# Fitting a minibinder to a Cyanobium RodZ domain-containing protein

A binder for this RodZ domain-containing protein from Cyanobium faces a problem of mixed chemistry. The site, built from strands and loops, sets tryptophan and aliphatic side chains among arginines and acids. A partner must cover the nonpolar surface without burying charges or polar groups unpaired. All structures and binding effects described here come from computation, and none is an experimental finding.

The target sequence is MLGLPQLLSRRSLPVVDRSPVPTVGQRPLPAILATLRLEARGGQSWVRVERLEGEKVLDTILEPGQSRELALGSGLKIRSGRPDLLYVAVGTSRPQPIGGVSDLDWYEFRP

The starting minibinder, 66 residues long, is QFTKEERFALEMAYDALGEGASREEIRRFFARRYLAPPTPYKTPEEMADAMERALEAFYEEKRRAQ

The two are predicted to dock like this:
């Protein structure tokens, strides 16, 4: 491999966000205590969330404007039937779509 | 063969229900999800019927891959 570390284990899809590196002058909560926020915008989005260990956390259809907050914990994987309408933010990050309309595979979010 | 959208729905149902789910459980699962991925179905019943039949074939595919 040409020196390419894969820090976030996912299918080469863009990372929505990374856990911030703590700084000395500012001590945000550790990433394991961070939250992940989901919101549907523009239309319905079917979302499934599991812990990386396999436990189901959420399986629902979010209507436009509905949101959920989840503890990131040791990591989550998220899948959506409309990834283009599912906005994700970790901690204080700006919400962004988890993927495009055809990105129907799992996305991993790790501390 | 399943389209990408069909495979997504079948995988989600398999992960949520496992094998051996009743027809009612399968119908209930899909009834609220018929518009979630882009699909040709115009009613929850149409999707549930189609997915119920496809789920049987999907279970067979899974068993053969074992």
């Amino acid at each position: 491999m040409l020196g390419l570390p894969q820090l976030l284990s996912r299918r080469s899809l863009p990372v929505v966000d990374r856990s911030p590196v703590p700084t000395v002058g500012q001590r945000p909560l550790p990433a394991i205590l961070a939250t992940l926020r989901l919101e549907a915008r523009g239309g319905q989005s079917w979302v499934r969330v599991e812990r990386l260990e396999g436990e189901k956390v959420l399986d629902t259809i979010l209507e436009p404007g509905q949101s959920r907050e989840l503890a990131l914990g040791s990591g989550l994987k998220i899948r959506s039937g409309r990834p283009d309408l599912l906005y994700v933010a970790v901690g204080t990050s700006r919400p962004q779509p988890i993927g495009g309309v055809s990105d129907l595979d799992w996305y991993e979010f790790r501390p | 063969q399943f389209t990408k959208e069909e495979r997504f729905a079948l995988e989600m149902a398999y992960d949520a229900l496992g094998e051996g789910a009743s027809r009612e459980e399968i119908r209930r699962f899909f009834a609220r999800r018929y518009l979630a991925p882009p699909t040709p179905y115009k009613t929850p019943e149409e999707m549930a019927d189609a997915m119920e039949r496809a789920l049987e074939a999907f279970y067979e595919e899974k068993r053969r891959a074992q």

At the outset, binder helix 1 lays F8 and M12 against the target's W46, while its E11 pairs with target R79. Helix 2 adds F29 and R33 around the same tryptophan, and the following loop runs past it toward target R82. Each mutant is made from, and compared with, the best design so far, called the incumbent.

## The loop and helix 1

The loop replacement L35R is expected to give a weaker binder. The leucine only grazes target Q44, and with arginine the model cannot place the binder reliably. So marginal a contact does little to explain the loss.

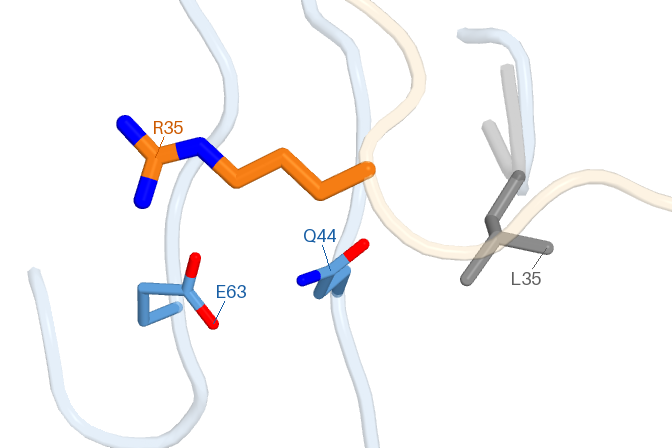
Binder L35R, overlaid on the earlier pose near target Q44 and E63, with the old side chain gray, the new one orange and target residues blue. Only one of the repeated predictions is pictured each time, with dashes for its possible hydrogen bonds; the text follows the consensus of the predictions, so the two can differ.

The mutant M12A/P38K also ranks worse. M12, in helix 1, rests against target W46 and R48, and P38, in the loop, against target R82. The mutant has no dependable pose. Alanine would remove nonpolar surface, and lysine would bring positive charge toward an arginine, so either could be responsible.

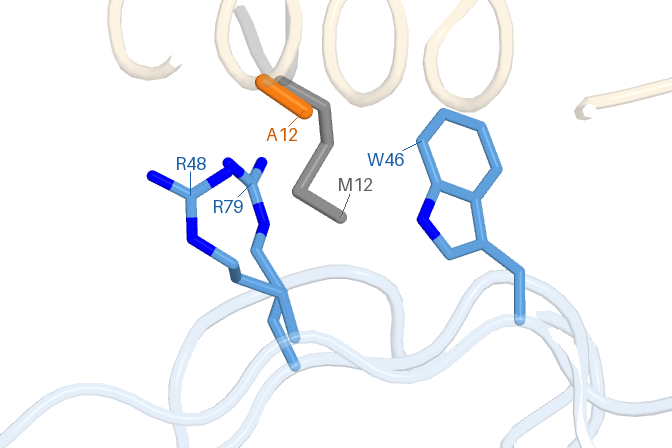
Binder M12A, overlaid on the earlier pose beside target W46, R48 and R79.

A16S, in helix 1, is expected to enhance affinity greatly and becomes the incumbent. Alanine only brushes target R48, whereas serine hydrogen-bonds to target D59. A small hydroxyl donor suits a carboxylate, which plausibly explains the gain, although other contacts also shift. Binder D15 now meets target R48, and binder R32 reaches target I61 and forms a salt bridge with E63. Meanwhile, binder R33 gives up its salt bridge to D59, and binder K4 and A36 slip off target L104 and W46, respectively.

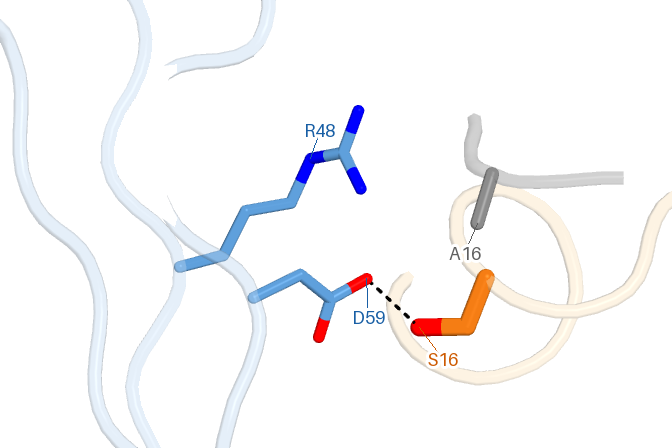
Binder A16S with target R48 and D59.

K4L/E5A, at the start of helix 1, is much less likely to bind, by the model. In the incumbent, K4 hydrogen-bonds to the backbone of target S102, and E5 leans on target L104. The mutant cannot be placed with confidence. Leucine has no side-chain donor and alanine has little reach, but their effects cannot be separated.

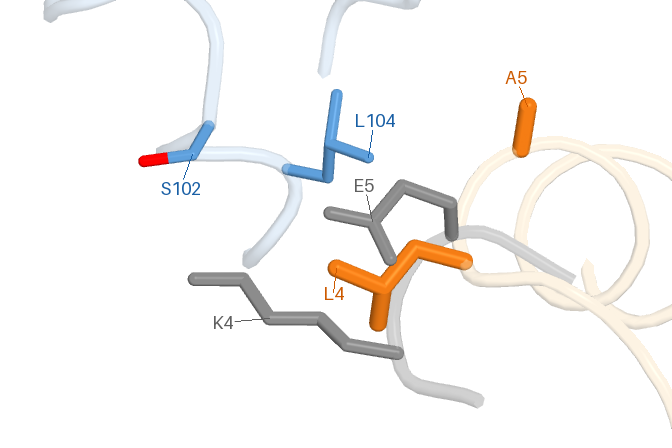
Binder K4L/E5A with target S102 and L104.

P37F, in the loop, is predicted to stabilize the complex and is carried forward. In the incumbent the proline makes no lasting target contact, but phenylalanine lies against target W46 and G81. Glycine, lacking a side chain, probably leaves room for a ring beside the tryptophan. Binder A36 also moves from target V101 to Q44 and W46, forming a main-chain hydrogen bond with the latter, while the salt bridge from binder R32 to target E63 disappears.

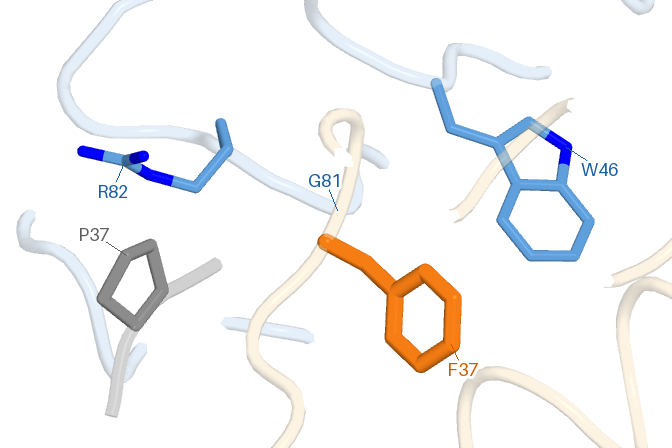
Binder P37F with target W46, G81 and R82, the old binder overlaid on the new pose.

At the next loop position, P38Y is expected to reduce affinity. Proline sits against target R82, while tyrosine makes only glancing contact with G81 and R82. The compact ring appears to fit better, and it may also help hold the loop in shape.

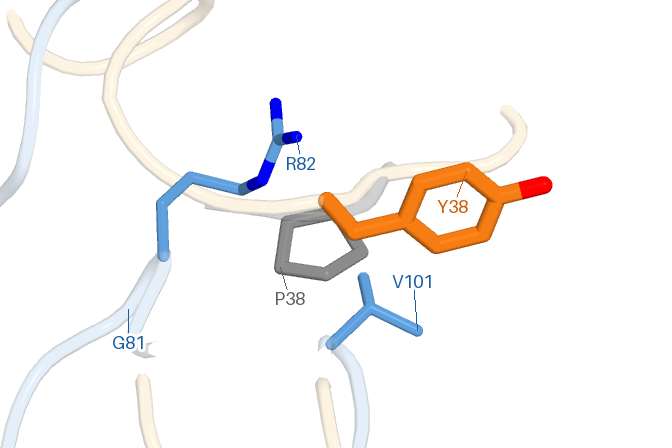
Binder P38Y with target G81, R82 and V101.

## Around the target's tryptophan

F8Y/R33N ranks far worse. F8, in helix 1, nestles among target W46, R79, S80, G81 and L104, and R33, in helix 2, lies along target W46 and I61. No reliable pose emerges for the mutant. An added hydroxyl could crowd the first site, and asparagine could be too short for the second, but neither is tested alone.

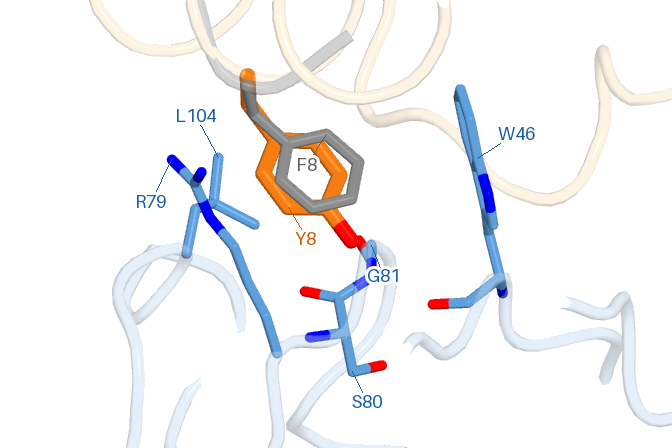
Binder F8Y, overlaid on the earlier pose among target W46, R79, S80, G81 and L104.

R33M by itself is predicted to destabilize the complex severely. With the arginine that covers target W46 and I61 gone, the model finds no convincing placement. Methionine is long and nonpolar, so those properties seem insufficient. The flat, charged guanidinium group, a good partner for aromatic rings, may be what matters.

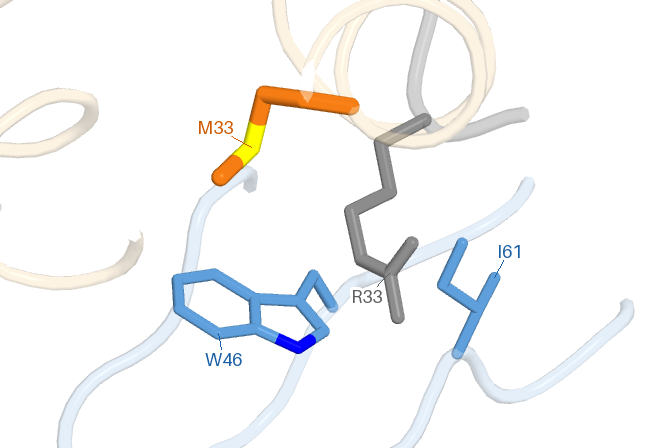
Binder R33M with target W46 and I61.

Back in the loop, F37V is expected to be a much weaker binder. Valine still touches target W46 and G81, although binder D15 loses contact with target R48. Touching the same residues need not mean covering them equally, and a short branched side chain probably buries less surface than the ring.

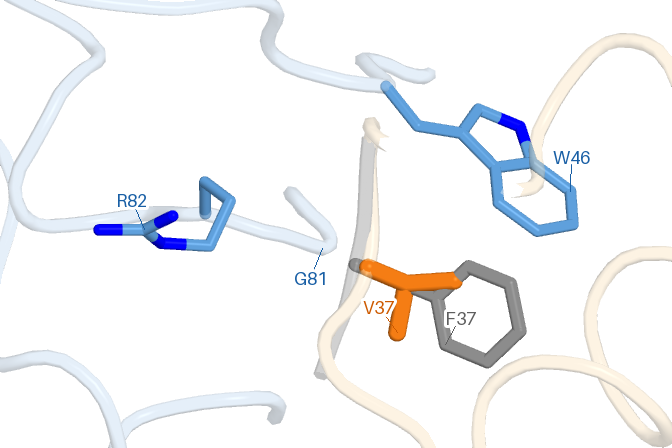
Binder F37V with target W46, G81 and R82.

## The loop and its flanking helices

L35R/M47L is more likely to bind, by the model, and becomes the incumbent. In the loop, arginine only skims target Q44, as leucine did. Position 47, in helix 3, has no steady target contact with either side chain. The one addition lies elsewhere, as binder E11 settles against target R79. These contacts leave the gain largely unexplained. L35R alone fared worse in the starting design, but the background has since changed, so neither replacement can take the credit.

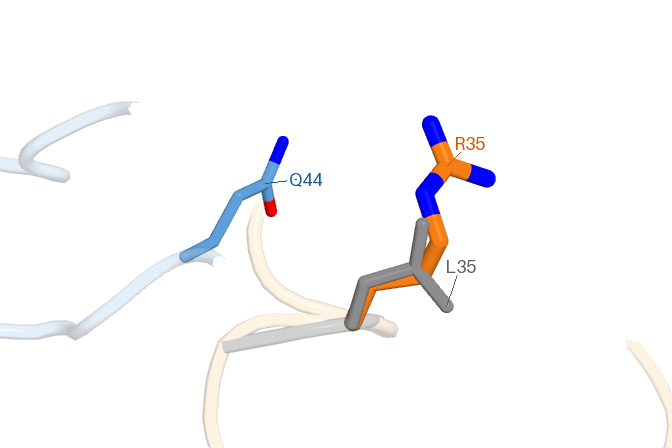
Binder L35R beside target Q44.

A36E, in the loop, is expected to reduce affinity sharply. Alanine fits against target Q44, S45 and W46, with its main chain hydrogen-bonded to that of W46. Glutamate reaches target I61 and hydrogen-bonds to Q44 and to the backbone of S45 and W46, but the bond between main chains is gone. Binder A9, E11 and P38 also lose packing against target W46, R79 and R82, respectively. The new bonds apparently cannot compensate for a poorer overall fit.

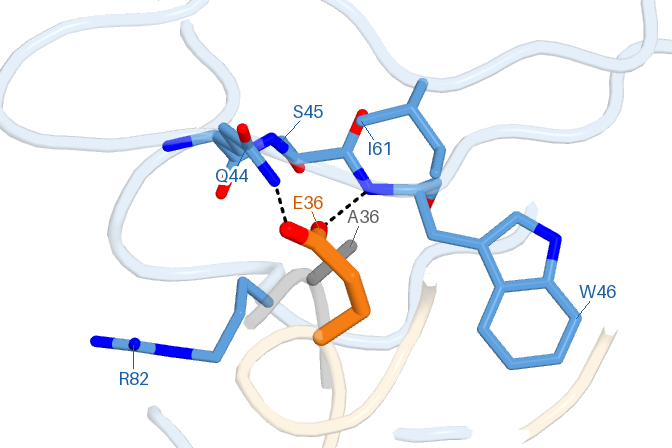
Binder A36E with target Q44, S45, W46, I61 and R82.

The pair R33D/A36F ranks far worse. It alters both the helix 2 contact with target W46 and I61 and the loop contact with target Q44 through W46, leaving no trustworthy pose. A shortened side chain of reversed charge and a bulky ring are both plausible causes.

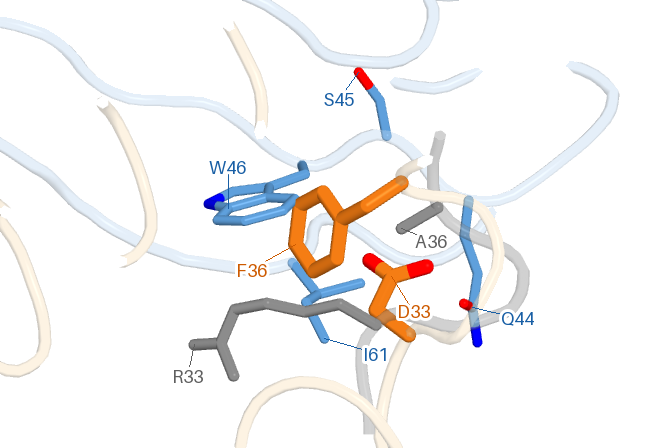
Binder R33D/A36F, overlaid on the earlier pose with target Q44, S45, W46 and I61.

With A36V, the design is expected to be a weaker binder. Valine touches target Q44, W46 and I61, but gives up S45 and the main-chain bond to W46. Binder A9 and P38 again separate from target W46 and R82. Even modest extra bulk seems to keep the loop from seating against the strand.

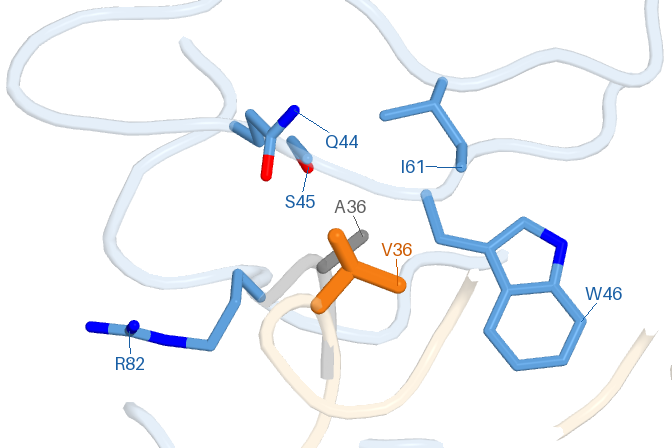
Binder A36V with target Q44, S45, W46, I61 and R82.

## The face of helix 1

E11M/D15A is predicted to destabilize the complex. Methionine stays against target R79 but cannot keep glutamate's salt bridge. Alanine stays against target R48 and removes an acid that lay close to target E50. Losing the ion pair may outweigh any relief of repulsion, though the replacements are only tested together.

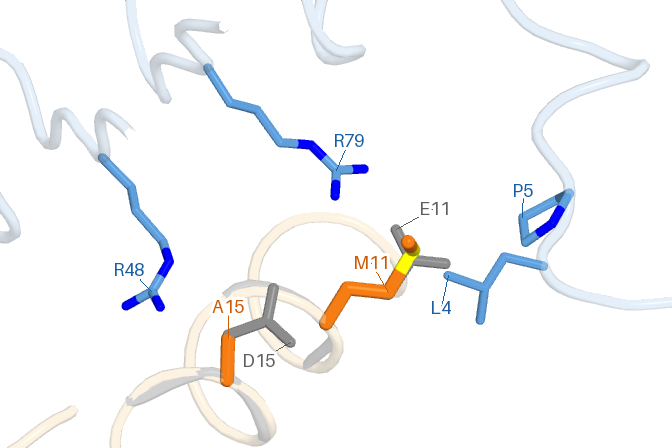
Binder E11M/D15A with target R48 and R79, the old binder overlaid on the new pose.

F8M leaves predicted affinity about the same, and the incumbent stays. Methionine retains target R79, G81 and L104 while relinquishing W46 and S80. A flexible nonpolar side chain can apparently stand in for the ring here.

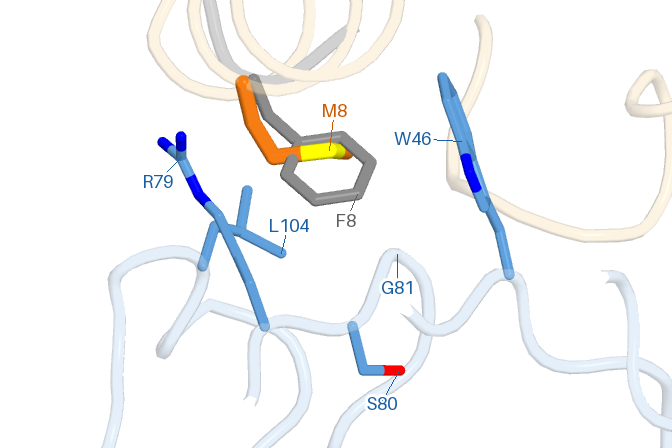
Binder F8M with target W46, R79, S80, G81 and L104.

K4N likewise ranks about level with the incumbent and is not adopted. Asparagine preserves lysine's hydrogen bond to the backbone of target S102 but no longer touches L104. This suggests that neither the positive charge nor the long side chain is essential.

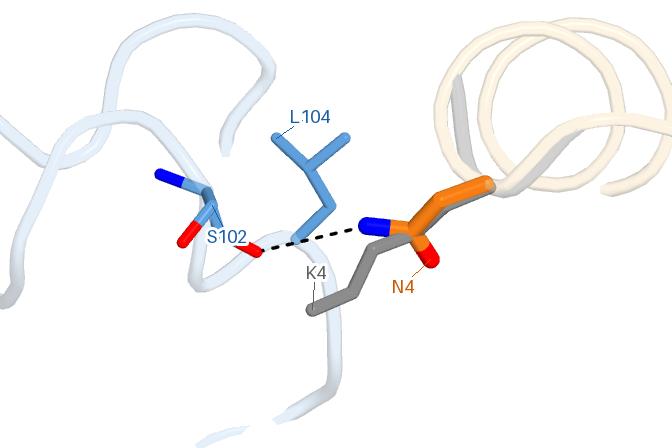
Binder K4N with target S102 and L104, the old binder overlaid on the new pose.

## Where the loop meets the strand

A36H is far less likely to bind, by the model. Histidine hydrogen-bonds to target Q44 and contacts W46 and I61, but lacks alanine's main-chain bond. Binder P38 gains target L104, yet A9 and E11 lose their packing, and S16 loses its hydrogen bond to target D59. The disturbance thus appears to spread from the loop to helix 1.

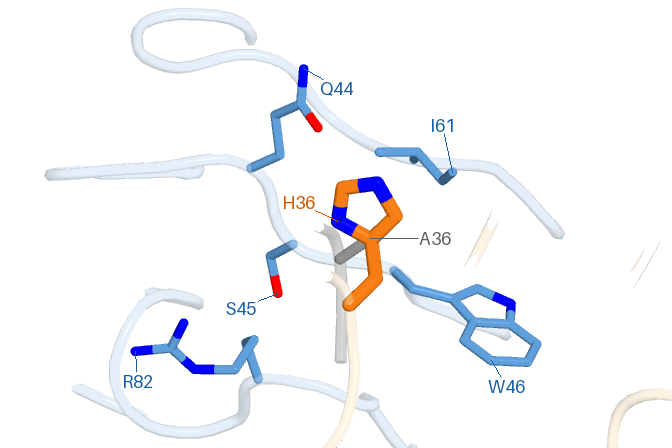
Binder A36H with target Q44, S45, W46, I61 and R82.

R33M/A36M is expected to reduce affinity greatly. M33, in helix 2, keeps target W46 but not I61, while M36 reaches I61 and loses the main-chain bond. Binder F8, A9 and F37 all come away from target W46. The two methionines seem to loosen the cluster around the tryptophan, though the share of each is unknown.

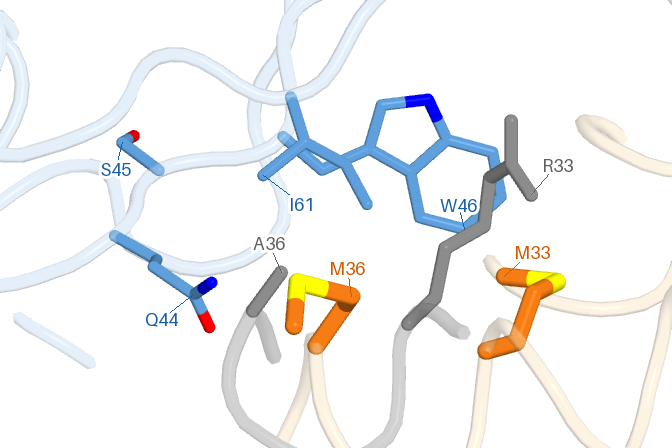
Binder R33M/A36M with target Q44, S45, W46 and I61.

A36F alone is predicted to destabilize the complex heavily. The ring meets target Q44 and I61 but abandons S45 and W46, including the main-chain bond. Binder R33 loses target I61, A9 loses W46, and P38 shifts from R82 to L104. As with the other replacements here, the likely cause is too much bulk where the backbones need to meet.

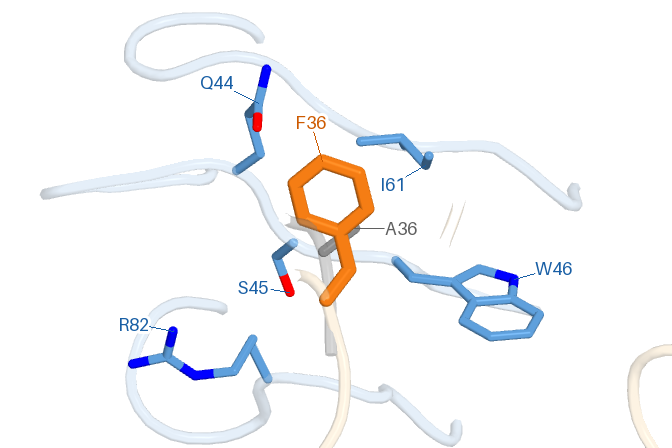
Binder A36F with target Q44, S45, W46, I61 and R82.

## What the site asks of a binder

The best design overall carries A16S/P37F/L35R/M47L. It ranks far better than the start, and its interface is predicted with confidence.

Its sequence is QFTKEERFALEMAYDSLGEGASREEIRRFFARRYRAFPTPYKTPEELADAMERALEAFYEEKRRAQ

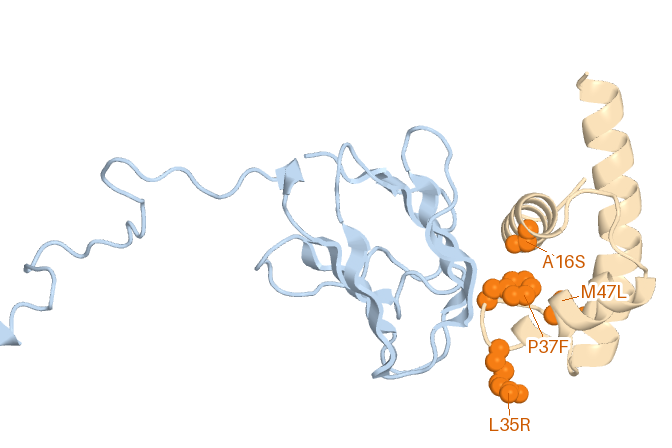
The final complex, with the target pale blue, the binder pale orange and side chains that differ from the start as orange spheres.

The predictions favor a binder that surrounds the target's W46, here with F8, A9, M12, F29, R33, A36 and F37. They prefer arginine at binder position 33, an aromatic ring at 37 against target W46 and G81, and a compact proline at 38 beside target R82. Position 36 is best left as alanine, which lets the backbones hydrogen-bond. Position 8 accepts phenylalanine or methionine.

Around this core, the model favors serine at binder position 16 to pair with target D59, and accepts lysine or asparagine at 4 for the backbone of target S102. An acid at 11, facing target R79, and methionine at 12 also seem worth keeping, although the evidence comes from double mutants.

The predictions argue against enlarging binder position 36, shrinking 37, replacing the arginine at 33, or stripping the polar side chains from the start of helix 1. At this site, a new local hydrogen bond is not expected to pay for a looser fit around the tryptophan.